Researcher: The target is a bacterial SiaC family regulatory phosphoprotein domain-containing protein: MDNLYIAATTTSPEIDFQFDQNVLTFRGESYPENAAAFYAPVIEQLRAYLASCRDVVITVEVTLTYFNSSSTKMLFSVFDALDQAASAGNQVLVRWFRDAEDETILEFGEELQADFTAIQFTDCPVAT

The starting binder is a nanobody: QVQLQESGGGLVQAGGSLRLSCAASAAINGNYYVGWYRQAPGKERAAAAAATPTGATRAADSVKGRFTISRDNAKNTVYLQMNSLKPEDTAVYYCAASNVLKINYQYWGQGTQVTVSS

The two are predicted to dock like this:
């Protein structure tokens, strides 16, 4: 399947899914007016990719410097799909990049890690 | 605060290969997005290749399959392997880096000239 790229805007993140390298990247801020409309095609393509994965190592890099509550709902759906793929025998490595001083993003990452135990979740604080 | 210095440029015949190096003055560890840009005479600086903190790579369509970015975090060095060089690859090549929290690159090298003769 073709790779997926969506350029960042002031309200929505860059999406860079290099399916041919098994690397999935989210970068930027997420508060689109309609989170479901932005994320629906992203999640659809993600699920199609994950359904094709057999015993692969998948790396997910998340650098979301801000996200609103409607985006958090969509992120739970993203991580649920990743967790199901991990339970199906893939190795899913999530790297959670954040400002080292941002405890709110740290705490949300801890919630994701607690809910999605099949993925290998690594908190990656970045000094600025 | 991070200084980047490119090396390895020069004159090479079409079809040849060249490896550029970019030394960083401080750690460009696994929290850094790195890239190579190039600027041909009279043109805007354009991306050639980039690598994520975990090593995934992205290349411009014009160099895909020919140029490979890599890095050695222990040596604070970024590389660009350029194969099957063409005269249109003639440009000044710039190394760039930033931590992943910044969309735009924070640090740029001074550039190294690559000239590909036919």
């Amino acid at each position: 399947m073709d790779n997926l790229y969506i350029a960042a805007t002031t309200t929505s993140p860059e999406i860079d899914f290099q399916f041919d390298q098994n690397v999935l990247t989210f970068r930027g801020e997420s508060y689109p007016e309609n989170a479901a409309a932005f994320y629906a095609p992203v999640i659809e393509q993600l699920r199609a990719y994950l359904a094709s994965c057999r015993d692969v190592v998948i790396t997910v890099e998340v650098t979301l410097t801000y996200f609103n509550s409607s985006s958090t709902k969509m992120l739970f759906s993203v991580f649920d799909a990743l967790d199901q793929a991990a339970s199906a025998g893939n190795q899913v490595l999530v790297r959670w990049f954040r400002d080292a001083e941002d405890e709110t993003i740290l705490e949300f990452g801890e919630e994701l890690q607690a809910d999605f135990t099949a993925i290998q979740f690594t908190d990656c604080p970045v000094a600025t | 605060q991070v200084q980047l210095q490119e090396s390895g440029g020069g004159l090479v015949q079409a079809g040849g290969s060249l490896r550029l190096s970019c030394a960083a003055s401080a750690a460009i560890n696994g929290n850094y997005y790195v890239g190579w840009y190039r600027q041909a005479p009279g043109k805007e600086r354009a991306a050639a290749a980039a690598a994520t903190p975990t090593g995934a790579t992205r290349a411009a369509d014009s160099v895909k399959g020919r140029f490979t970015i890599s890095r050695d975090n222990a040596k604070n060095t970024v590389y660009l392997q350029m194969n099957s060089l063409k005269p249109e690859d003639t440009a000044v090549y710039y190394c760039a880096a930033s931590n992943v929290l910044k969309i735009n690159y924070q640090y740029w090298g001074q550039g190294t000239q690559v000239t590909v003769s036919s």

How does it sit?

Modeller: Mostly against the target's strands. With each chain numbered sequentially, CDR2 reaches target Y5, D16, Q21, V23, T59 and E61, while CDR3 meets target R27, T63, F97 to D99 and V126. All structures and effects here are computed predictions, judged at the interface, rather than measurements.

Researcher: Each step mutates the best design so far. What about T54->S/I103->L? T54 packs and hydrogen-bonds with target E61 and touches T59; I103 rests on target R27.

Modeller: The pair is predicted to be helpful and is kept. S54 preserves the hydrogen bonds but loses the packing, and L103 also reaches target G28. Neither can be credited separately.

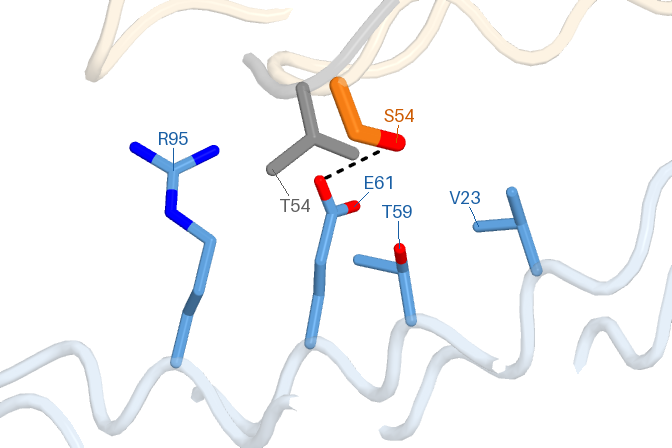
T54->S near target E61 and R95, with the old side chain gray, the new orange and target residues blue. The close-ups each come from a single predicted structure, whose polar contacts are dashed; the text goes by what most predictions agree on, which may be fewer bonds.

Researcher: And R58->K/L101->G/L103->K? These touch target Y5, the R98/D99/V126 patch and R27/G28, respectively.

Modeller: They are predicted to destabilize the complex severely, leaving no reliable pose. Glycine removes a packing side chain and K103 would face positive target R27; either could contribute.

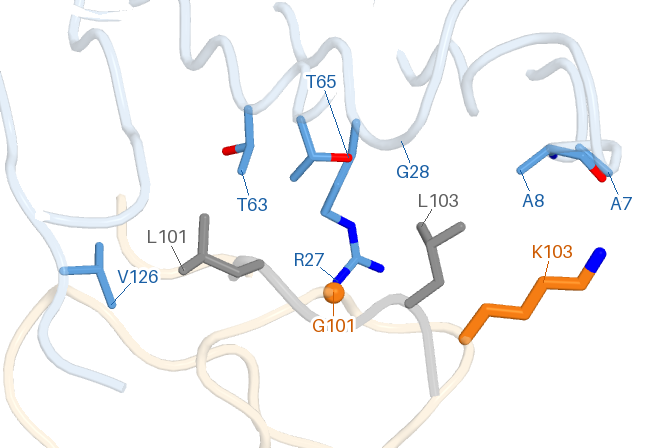
L101->G/L103->K laid onto the earlier pose, near target R27 and V126.

Researcher: T52 only grazes target V23, T25 and E61. What does T52->E do?

Modeller: It is predicted to be harmful. E52 hydrogen-bonds to target Q18 but lies near acidic D16 and E61, so repulsion probably outweighs the gain.

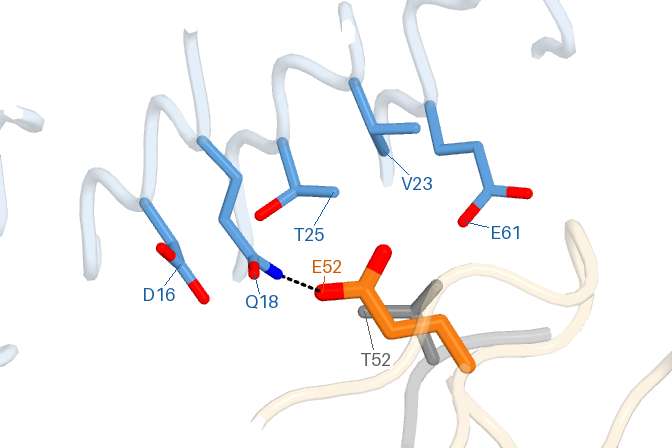
T52->E beside target D16, Q18 and E61.

Researcher: How about R58->L, where arginine lies against target Y5?

Modeller: That is predicted to destabilize the complex. Leucine packs on target Q18 and V23 instead, and binder T57 loses its backbone bond to target Q21, suggesting a displaced loop.

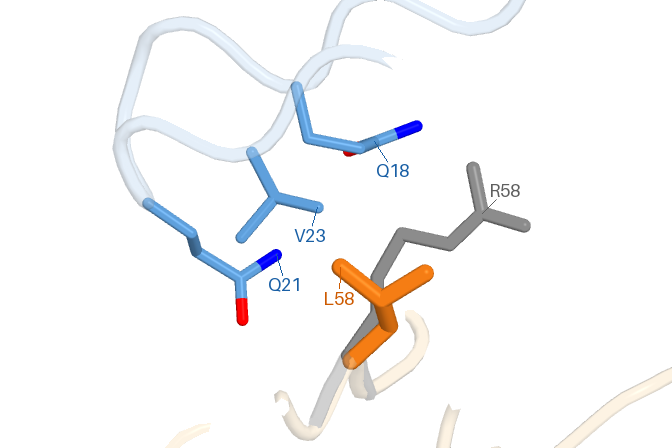
R58->L near target Q18 and V23, with the old binder laid onto the new pose.

Researcher: What of T57->A? The backbone there bonds to target Q21.

Modeller: It is predicted to be harmless, with no real gain, so T57 stays. The bond survives, presumably because it needs no particular side chain.

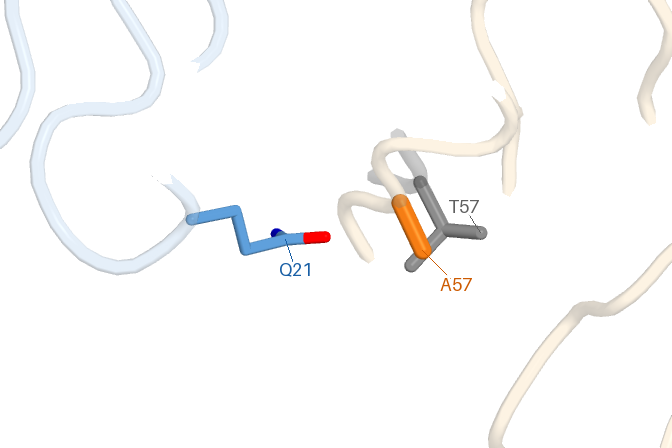
T57->A beside target Q21.

Researcher: In CDR1, Y33 leans on target R27. What happens with Y33->M?

Modeller: Methionine is predicted to stabilize the complex and carries forward. It still packs on R27, while binder T52 gains a hydrogen bond to target E61, and binder S54 one to target R95. The slimmer, flexible side chain may let CDR2 settle.

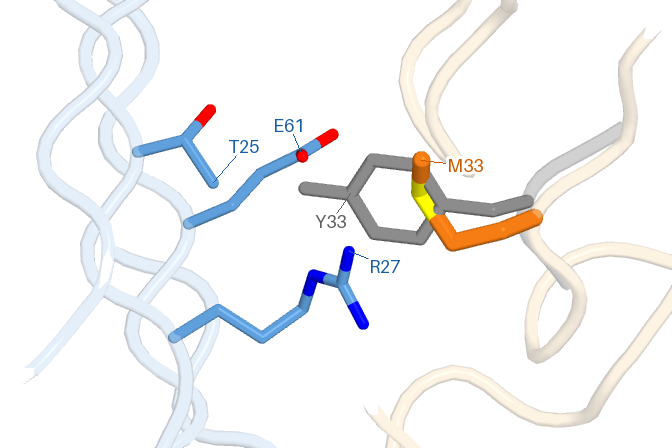
Y33->M near target T25, R27 and E61.

Researcher: And G30->A/N31->R/T57->S? G30 skims target F97, N31 rests on target V126, and T57 bonds to target Q21.

Modeller: The combination is predicted to be harmful. Yet R31 adds packing on target F97 and C124 and a bond to the P125 backbone, while the other positions keep their contacts. The contacts don't explain this loss.

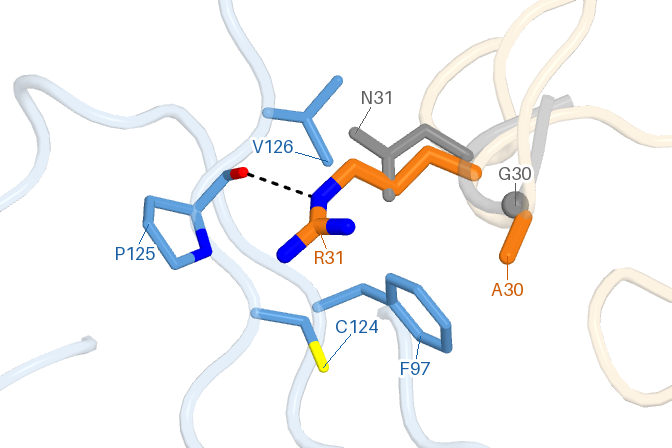
N31->R/G30->A near target F97, C124, P125 and V126.

Researcher: What about N31->D/M33->Y/A56->S, at positions touching target V126, R27 and V23, respectively?

Modeller: These are predicted to be very harmful, and no dependable pose emerges. Y33 was tolerated earlier, so putting charged D31 or polar S56 against a target valine seems the likelier trouble.

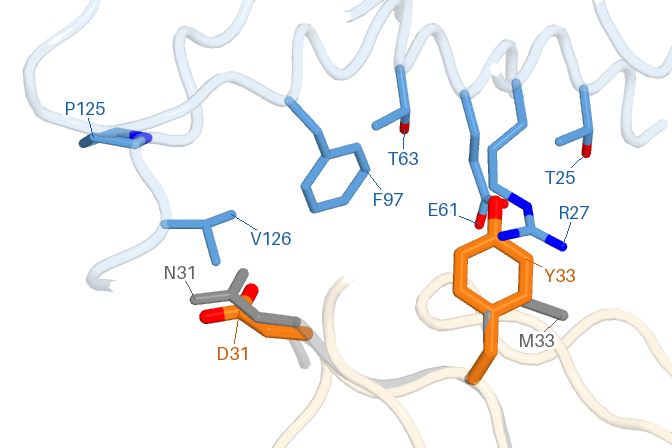
M33->Y/N31->D laid onto the earlier pose, near target R27 and V126.

Researcher: Consider G30->Y/N31->V/P53->W. G30 brushes target F97, P53 packs against it, and N31 meets target V126.

Modeller: This step is predicted to destabilize the complex greatly. W53 packs on target R95 and F97, but Y30 and V31 find no lasting contact, and binder S54 loses its bond to R95. Added bulk may push the loops away.

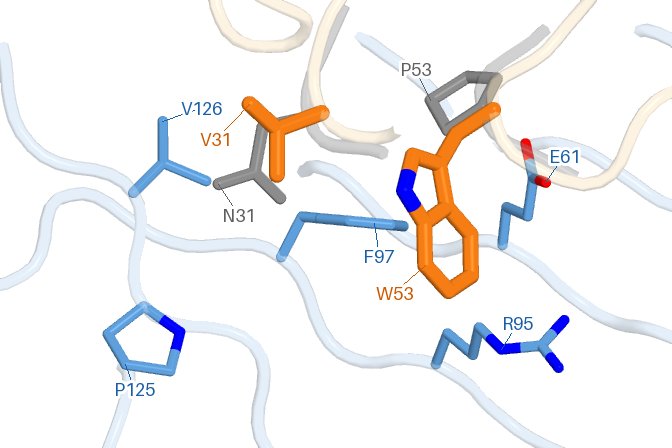
P53->W/N31->V near target R95, F97 and V126.

Researcher: What does T57->H do, at that backbone bond to target Q21?

Modeller: It is predicted to be harmless but no improvement, so threonine stays. Histidine keeps the bond and adds packing on Q21, apparently worth little.

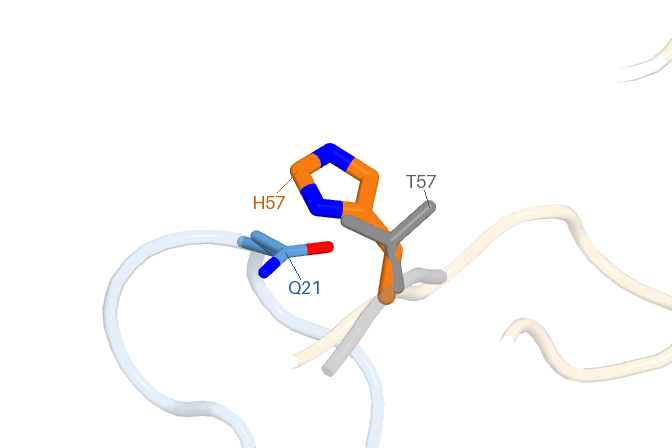
T57->H beside target Q21.

Researcher: And G30->L/A56->T/N99->S? G30 grazes target F97, while A56 and N99 pack on target V23 and V126.

Modeller: Together they are predicted to be strongly harmful. T56 gains a hydrogen bond to target E61, but L30 has no stable contact and S99 hardly reaches V126. Binder R58 leaves target Y5 and approaches positive R27, suggesting an unfavorable shift.

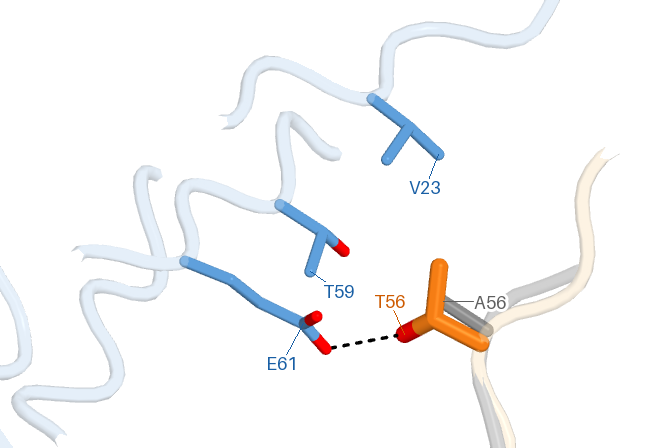
A56->T near target V23 and E61, with the old binder laid onto the new pose.

Researcher: What about T52->Y/T57->H/L103->I? T52 bonds to target E61, T57 to target Q21, and L103 touches target A8, R27 and G28.

Modeller: The set is predicted to stabilize the complex and becomes the best design so far. Y52 hydrogen-bonds to target E14 and D16 and packs on D16 and T25; binder R58 gains a salt bridge to E14. H57 keeps its bond and I103 loses G28. A neutral hydrogen-bond donor plausibly suits this acidic patch, though tyrosine's contribution isn't isolated.

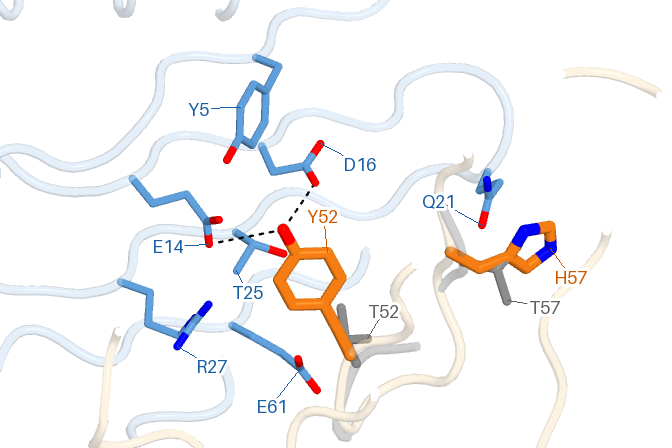
T52->Y/T57->H near target E14, D16, Q21 and T25.

Researcher: R58 now packs on target Y5 and pairs with E14 and D16. How does R58->F fare?

Modeller: It is predicted to be very harmful. Phenylalanine holds no consistent contact, and an uncharged ring cannot replace salt bridges.

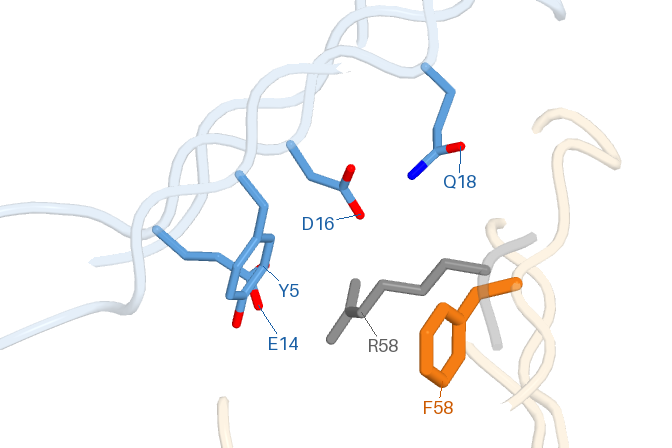
R58->F near target Y5, E14 and D16.

Researcher: And A56->G, where alanine sits against target V23?

Modeller: Glycine is predicted to be helpful and is kept. It only brushes target Q21 and V23, but binder S54 recovers hydrogen bonds to target E61 and R95 that vanished in the T52->Y step. Extra room or backbone freedom may let the loop fit better.

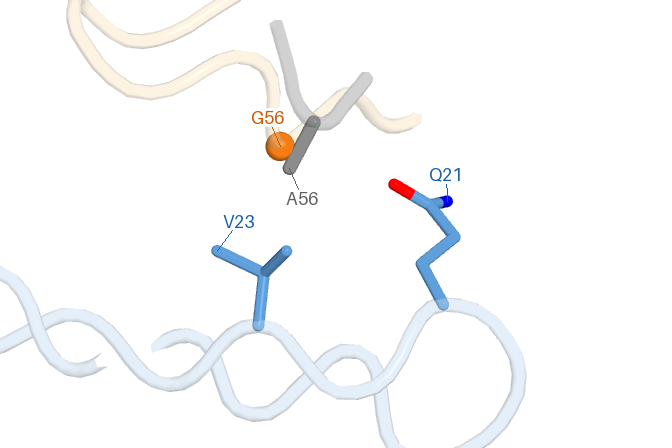
A56->G beside target Q21 and V23.

Researcher: What of Y52->F/G55->K/N99->V? Y52 bonds to target E14 and D16, G55 skims target Q21, and N99 touches target V126.

Modeller: They are predicted to destabilize the complex sharply, with no trustworthy pose. Phenylalanine lacks the bonding hydroxyl and lysine may crowd the turn, but the causes can't be separated.

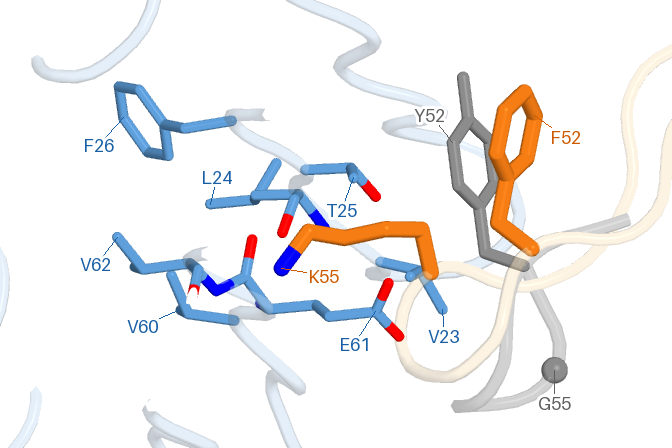
Y52->F/G55->K laid onto the earlier pose, near target V23, T25 and E61.

Researcher: How about R58->S? Arginine holds target Y5, E14 and D16.

Modeller: Serine is predicted to be severely harmful. It scarcely reaches target D16 and Q18, and binder Y52 loses target E14. As with leucine and phenylalanine, arginine's combined reach and charge are probably what is missing.

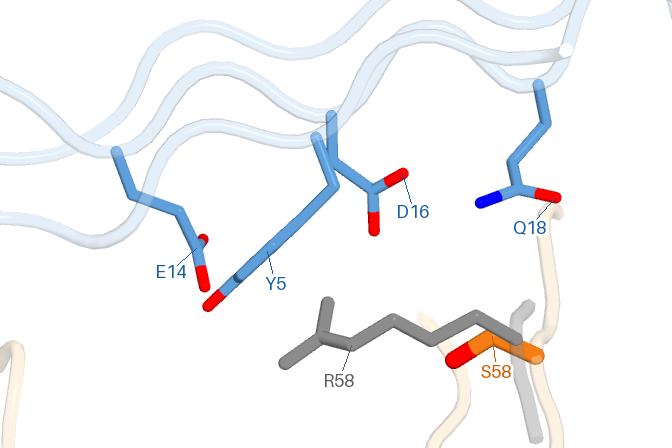
R58->S near target Y5, E14, D16 and Q18.

Researcher: And Y52->H/H57->Y/L101->Y? Y52 engages target E14, D16 and T25; H57 meets target Q21; L101 packs on target T65, R98, D99 and V126.

Modeller: This step is predicted to be highly harmful. Y57 keeps Q21, and Y101 adds bonds to the target's R98 and D99 backbone while leaving V126. Both H52 and binder R58 lose target E14, which may outweigh those gains.

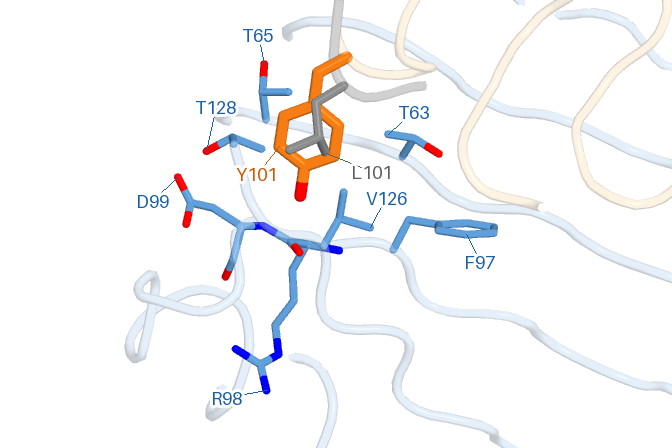
L101->Y near target R98, D99 and V126.

Researcher: Which design is best overall?

Modeller: The one carrying Y33->M/T52->Y/T54->S/A56->G/T57->H, with I103 restored. It has a confidently modelled interface and is predicted to be far better than the start: QVQLQESGGGLVQAGGSLRLSCAASAAINGNYMVGWYRQAPGKERAAAAAAYPSGGHRAADSVKGRFTISRDNAKNTVYLQMNSLKPEDTAVYYCAASNVLKINYQYWGQGTQVTVSS

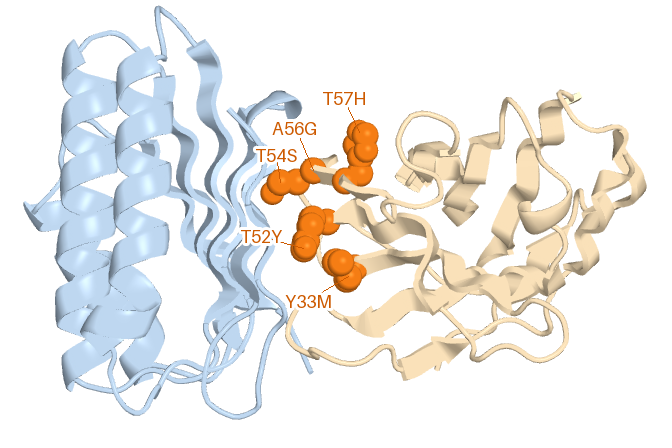
The final complex, with the target pale blue, the binder pale orange and changed side chains as orange spheres.

Researcher: What does this target want from a binder?

Modeller: The predictions favor long, positive R58 and neutral, hydrogen-bonding Y52 against target E14 and D16, with R58 also on Y5. They favor a compact CDR2 turn, with glycine at 56 and S54 bonding to target E61 and R95. Position 57 is tolerant, holding target Q21 through its backbone. Flexible M33 suits target R27, and nonpolar V100, L101 and I103 supply CDR3's packing.

They disfavor an acid at 52 and replacing R58. Changes at binder 30, 31, 99 and 101 also warrant caution, though those fared poorly only in combinations. Extra contacts alone are no guarantee of a better predicted complex.